An antibody Fv against a Coriobacteriia protein, mutation by mutation

The target was a large polyvalent protein-associated domain-containing protein from Coriobacteriia, or possibly one domain of it. The site combined its N-terminus, a stretch of β-sheet bearing aromatic and acidic side chains, a nearby loop and the C-terminal region.

Target sequence: MRHFFMEIDGMTVTYGDIVKGRLCDTVPYYVERDDGEGDFDFAQGSLPTCTPAKSKGFAESELWDIESFMRDNMHNIYDQIRGEGAWA

Starting Fv: VH: EVQLVQSGAEVKKPGESLKISCKGSGYTFTSYLIGWVRQMPGKGLEWMGYIVPYTSSTRYSEKFKVQVTISADKSISTAYLQWSSLKASDTAMYYCARQGGGYYMVGFFAVWGQGTLVTVSS VL: DIVMTQTPLSLSVTPGQPASISCRSSQSLVFAGEDSDLHWYLQKPGQSPQLLIYEVSNRASGVPDRFSGSGSGTDFTLKISRVEAEDVGVYYCMQTMQLRYTFGQGTKVEIK

The predicted pose of the binder on its target:
């Protein structure tokens, strides 16, 4: 399931449920942007790594911006998962 | 119990403005997205858009993007759908719906309002 | 936007017989390796729509087990193992893979 995090610069950022791992827990994230033609651009990756693992329609510089955004906002996403965020 | 209660039926003339409401109760209003769905007489369901009440962030169907405004007043747990100038083709049933599952989940609509019938006739 | 196409658009069923409704998307609904962004609603005559099946195959609370959903990629199916009189109405699929959601055009189910 995807949960809404934020809309910024035409991008909608969502995140999934915690995935329990042997070494660490991860949280998948998803970024979507309308392409103006009835389709969409996307990028996806995981916290805490943040680097996008799969994408369509985003330029390399935009993927760097997405990674940077996710790294800067990772703690806010964890706060929302725990029910401690500003929206909770 | 979780409920969405919509404002009553409206009879309007072309060119008039209208704002209909959807009041949520039985849950934390700001934690869930509210969508709007149109159903023209004898026709199917059309997704119009959603709002994130806490941030007022919205997303619209391309078809409705310039035709309606979706808003919310979180202080009274109410979402709104409004037109600045109604057309006869706006005659339809309008539903609000809350997205299901947990906290800020996107996806399916689990709870539906009773609908608001809007009739626009000269 | 992703177009959802339902077939048939109308279905007359003898009570107790099975029914099957197809929903096809104009694009694959696989997102992040998952096919979970397809949902079904039932609108009974004179009522608001109600959630029937969420995330392809999960029955909503109170939905009888004669309803089942399946599918992947672009092709999804709702099945009713034994149609009852209370199952009359219009069935809609909806995709949420793209955050600009879209419904199928609906399938009207009637009793013969």

Numbering is sequential along each chain, and residues without a VH or VL label belong to the target. All structures and changes in binding came from a structure prediction model's assessment of each variant, not from measurement.

In the starting model, CDR-H3 ran along the target's N-terminal segment, with VH Y104 and VH V106 hydrogen bonded backbone to backbone with F4 and R2. VL D37 formed a salt bridge with R2, while VH R59 and VL R100 met the acidic patch of E32 and D34. This Fv was the initial running best.

The first design, VH M105→D, weakened the modelled interaction. The methionine had lain against M1 and H3, and with aspartate the model could not place the Fv reliably. A short, charged side chain probably could not replace that nonpolar contact.

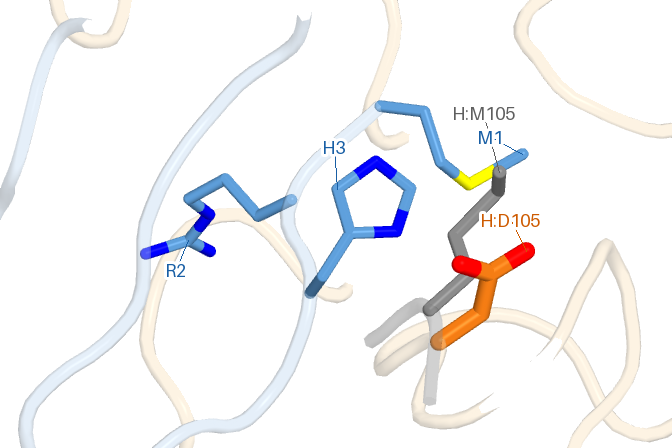
VH M105→D beside M1, R2 and H3, with the old side chain gray, the new one orange and target residues blue. These views use one predicted model apiece and draw its polar contacts as dashes; some don't hold up in repeat predictions, and the text doesn't count them.

VH V106→D made the Fv less likely to bind, by the model. Besides its backbone bond, the valine had rested against R2 and F4, and the mutant had no dependable pose. Although aspartate might seem a partner for R2, burying a carboxylate beside F4 presumably cost too much.

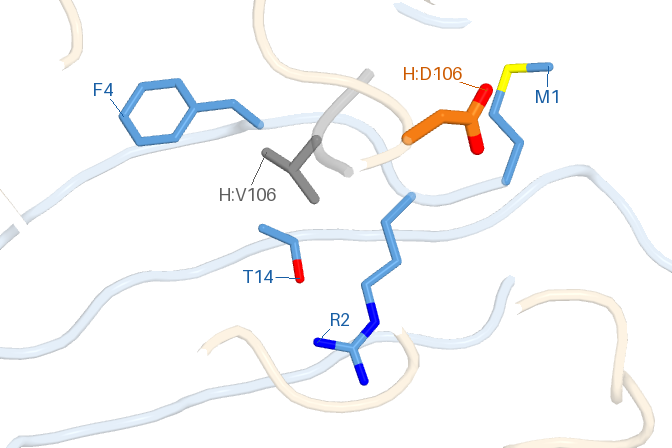
VH V106→D with target M1, R2, F4 and T14.

With VH Y103→V and VL R100→H together, the modelled interaction got weaker. The tyrosine had touched A88 and made a backbone hydrogen bond to H3, and the arginine had paired with D34. No convincing complex emerged. A mostly neutral histidine would be a poor salt-bridge partner, but either mutation could have been responsible.

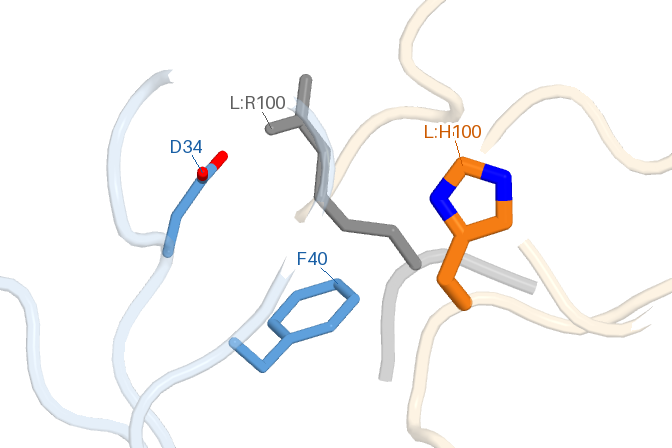
VL R100→H near target D34 and F40.

VH V106→I strengthened the modelled interaction and became the running best. Isoleucine kept the backbone bond to R2 and the contact with F4, and its extra carbon may have filled this nonpolar spot more fully. Elsewhere, VH R59 traded its salt bridge with E32 for one with E7, VL R100 settled against F40, and VL L99 lost its backbone hydrogen bond to E32.

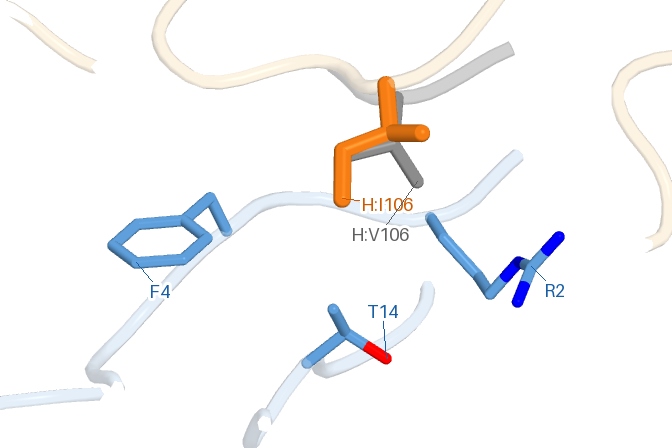
VH V106→I among target R2, F4 and T14.

On that background, VH S31→N gave a weaker modelled interaction. The serine had hydrogen bonded to the backbone of W87, whereas asparagine only grazed that residue, perhaps because the longer side chain could not adopt the same geometry. VH Y104 also lost contact with Q80, and easing a close approach between the like charges of VH E62 and target D34 evidently did not compensate.

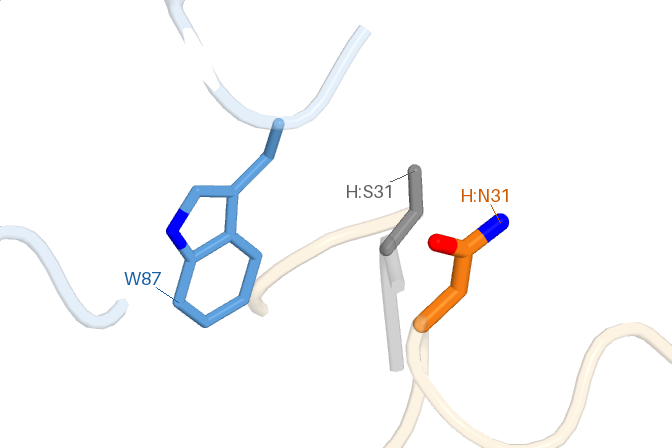
VH S31→N next to target W87.

VH M105→D, now alongside VH I106, left the Fv less likely to bind, by the model. The methionine had still covered M1 and H3, and without it the placement was again uncertain. The larger neighbour apparently made aspartate no more acceptable.

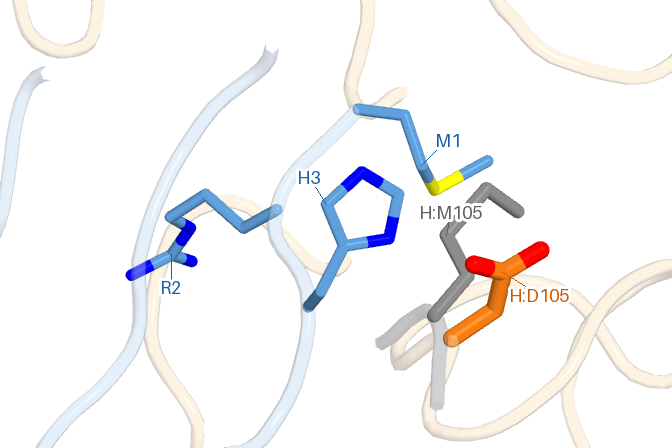
VH M105→D with target M1, R2 and H3.

The next design combined VH V52→A with VH Y54→K, and the modelled interaction got stronger, so both were carried forward. Alanine still touched F4, and VH L33 now reached that ring too. Lysine replaced the tyrosine's packing against A86 and W87 with a hydrogen bond to the W87 backbone. VH R59 returned from E7 to E32 and lost a hydrogen bond to T12, VH E62 met G38, and VH Y104 left Q80. The smaller residue may have let CDR-H2 sit more comfortably, though this design alone could not separate the mutations.

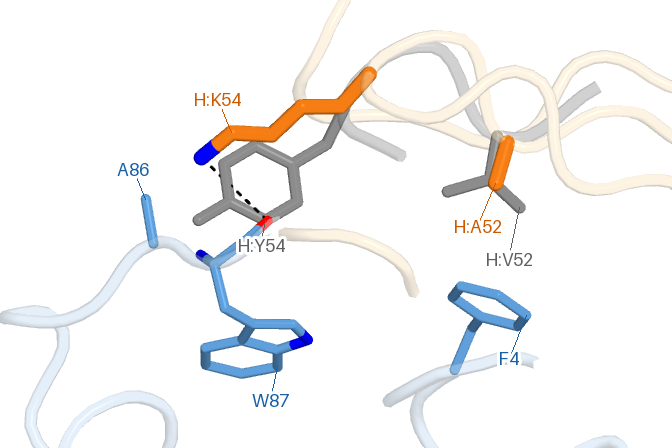
VH V52→A and VH Y54→K with target F4, A86 and W87.

Pairing VH K54→F with VL D37→K made binding far less likely, by the model, which could not settle on a pose. Phenylalanine had no side-chain donor for the W87 backbone, and lysine put a positive charge where aspartate had paired with R2. Repulsion from R2 was a plausible cause, but the charge reversal was never tested alone.

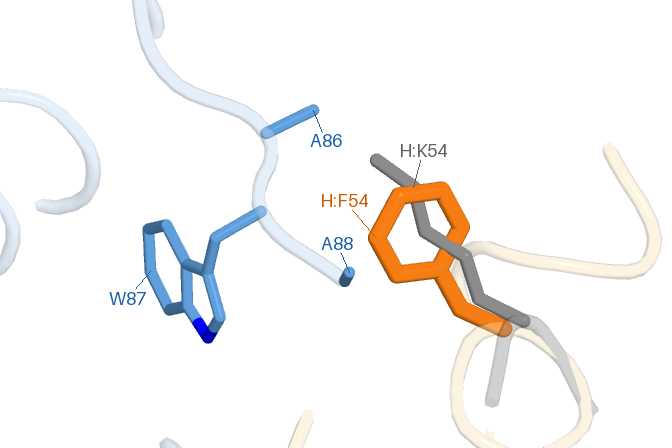
VH K54→F near target A86, W87 and A88, with the variant laid onto the earlier design's pose.

When VH S31→N was tried on this running best, the modelled interaction got stronger, and the mutation was kept. Here neither serine nor asparagine held a persistent contact with the target. The serine no longer had a W87 hydrogen bond to lose, which may be why the earlier penalty vanished, but the contacts did not explain the gain.

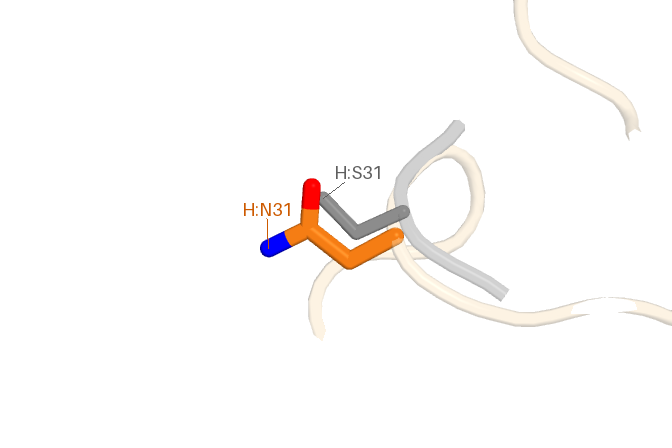
VH S31→N, with no target residue close enough to draw.

VH T58→L with VH R59→P weakened the modelled interaction. At VH position 58, both old and new residues merely brushed E7. The arginine, however, had formed salt bridges with E32 and D34, whereas proline only touched F4. The Fv shifted, gaining a backbone bond between VL D1 and target G38 but losing the salt bridge from VH K65 to D34. Lost charge pairing seemed the likeliest reason, although the two mutations were not separated.

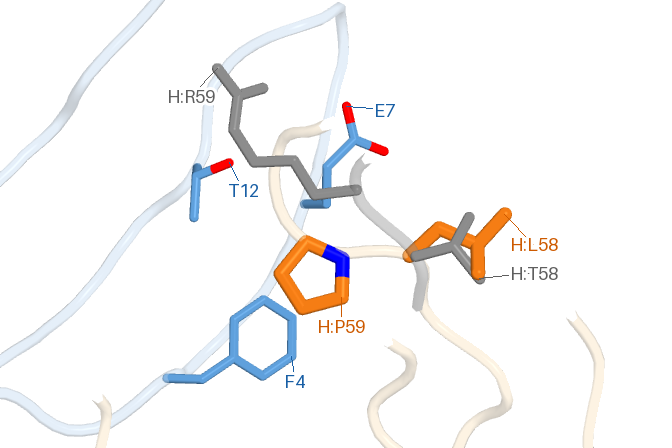
VH T58→L and VH R59→P near target F4, E7 and T12, with the old binder laid onto the new pose.

Restoring valine through VH A52→V made the modelled interaction much weaker. Both residues touched F4, so the differences lay around them. VH R59 stopped leaning on E32 and bonded to T12, VH E62 left G38, and VH K65 lost D34, despite new contacts with Q80 and G38 elsewhere. This design isolated the value of alanine, and suggested that extra bulk over F4 disturbed the fit against the acidic patch.

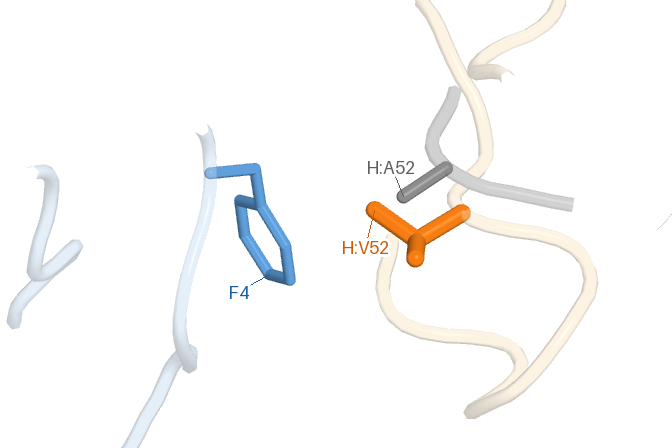
VH A52→V against target F4.

With VL T96→S, the Fv became more likely to bind, by the model, and this design took over as the running best. Both residues hydrogen bonded to R2 through the backbone, and the only other change was the loss of the backbone bond from VH Y103 to H3. Nothing in these contacts showed why removing a methyl group helped.

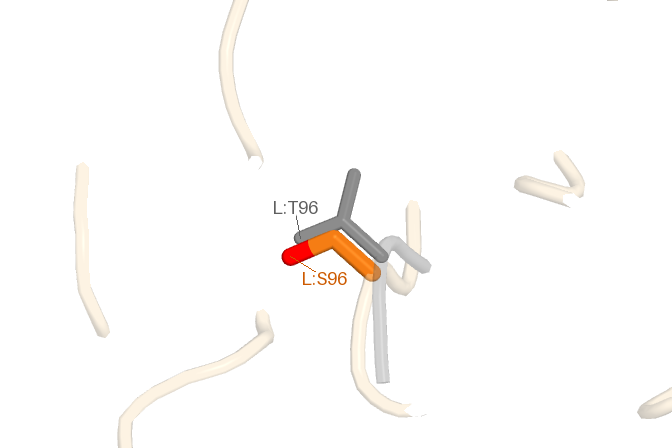
VL T96→S, with no target residue near enough to be shown.

VH F109→L produced a weaker modelled interaction. Neither side chain made lasting contact with the target, and VH Y103 actually regained its bond to H3. The phenylalanine may have supported CDR-H3 from within the Fv, but the interface itself offered no explanation.

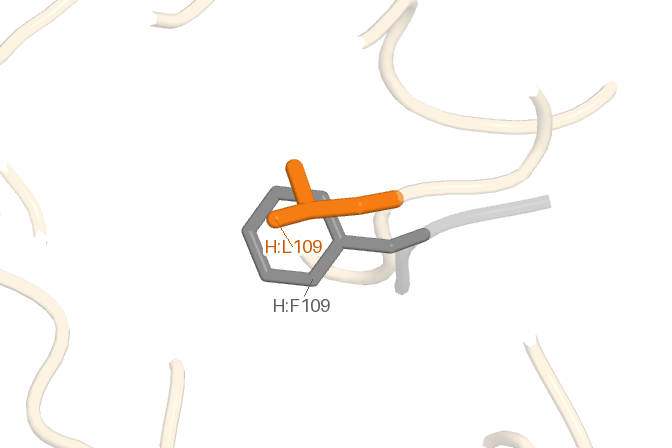
VH F109→L, with no target residue within drawing range.

VH A52→V, repeated with VL S96 in place, lowered the modelled likelihood of binding. Contact with F4 survived, but once more VH R59 bonded to T12 and VH K65 lost D34. VH S57 also lost its packing against E7, and VL F31 against P28. The recurring pattern supported the idea that this position needed a small side chain.

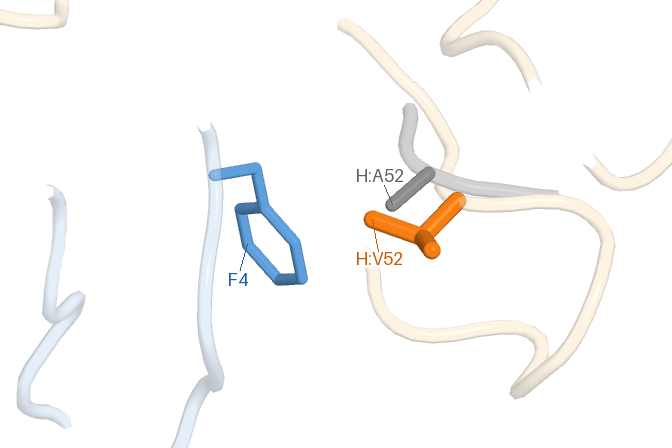
VH A52→V beside target F4.

After VL L99→Y, the modelled interaction was far weaker. Leucine had nestled among T12, T14, Y30 and E32. Tyrosine kept the backbone bond to E32 but lay against only E32 and F40, and VH R59 lost its salt bridges to E32 and D34, bonding instead to T12 and the G10 backbone. The ring was probably too large for the leucine's niche and disrupted the neighbouring charge pairs.

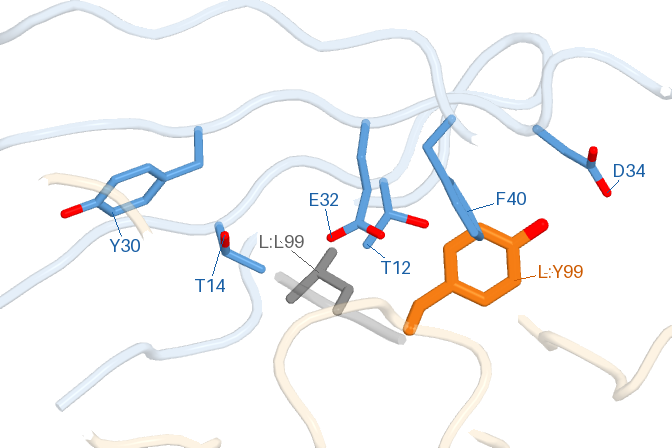
VL L99→Y with target T12, T14, Y30, E32, D34 and F40.

A design carrying VL E55→F and VL R100→H was much less likely to bind, by the model. Phenylalanine kept the glutamate's contact with M1 and added R2. Histidine still touched F40, but made only a hydrogen bond to D34 where arginine had made a salt bridge, and lost the bonds to the G38 and D39 backbones. The Fv moved, bringing VH Y50 onto E7 and T12 while VH A52 left F4 and VH R59 left E32. Both designs with this histidine fared worse, hinting that the arginine mattered, though each carried a second mutation.

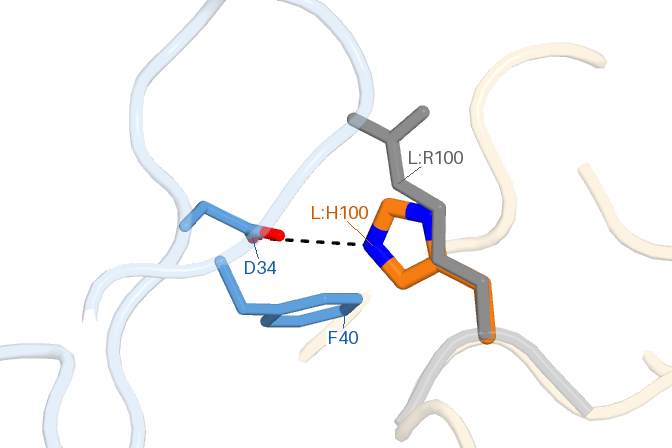
VL R100→H near target D34 and F40, with the old binder laid onto the new pose.

The best design overall carried VH S31→N, VH V52→A, VH Y54→K, VH V106→I and VL T96→S. Its modelled interaction was far stronger than that of the starting Fv, and its interface was predicted with confidence.

Its sequence: VH: EVQLVQSGAEVKKPGESLKISCKGSGYTFTNYLIGWVRQMPGKGLEWMGYIAPKTSSTRYSEKFKVQVTISADKSISTAYLQWSSLKASDTAMYYCARQGGGYYMIGFFAVWGQGTLVTVSS VL: DIVMTQTPLSLSVTPGQPASISCRSSQSLVFAGEDSDLHWYLQKPGQSPQLLIYEVSNRASGVPDRFSGSGSGTDFTLKISRVEAEDVGVYYCMQSMQLRYTFGQGTKVEIK

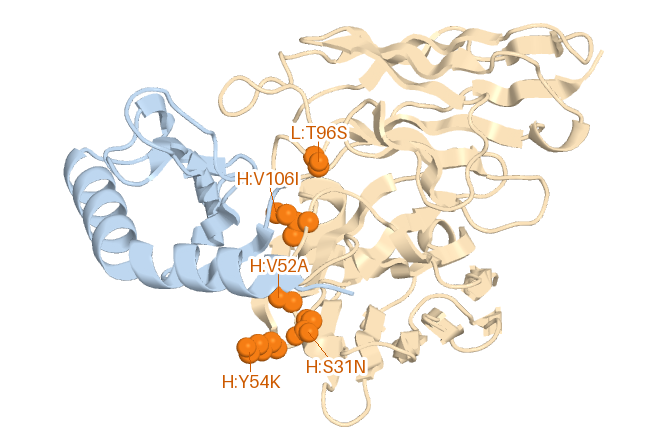
The whole final complex, with the target pale blue, the binder pale orange and side chains that differ from the start as orange spheres.

The predictions favored a binder that paired its CDR-H3 backbone with R2 and F4 and covered that segment with nonpolar side chains: methionine at VH 105 over M1 and H3, and isoleucine at VH 106 against F4. Size mattered, with alanine preferred to valine at VH 52 and leucine to tyrosine at VL 99. Around this core they favored complementary charges, with VL D37 facing R2, and VH R59, VH K65 and VL R100 facing the E32 and D34 patch, although the evidence there came from paired mutations and accompanying contact changes. Serine at VL 96 and phenylalanine at VH 109 were preferred for unclear reasons, and asparagine at VH 31 helped only where serine had no bond to W87. By the model, the things to avoid were aspartate at VH 105 or VH 106, added bulk at VH 52 or VL 99, and changes that left R2 or the acidic patch without charged partners.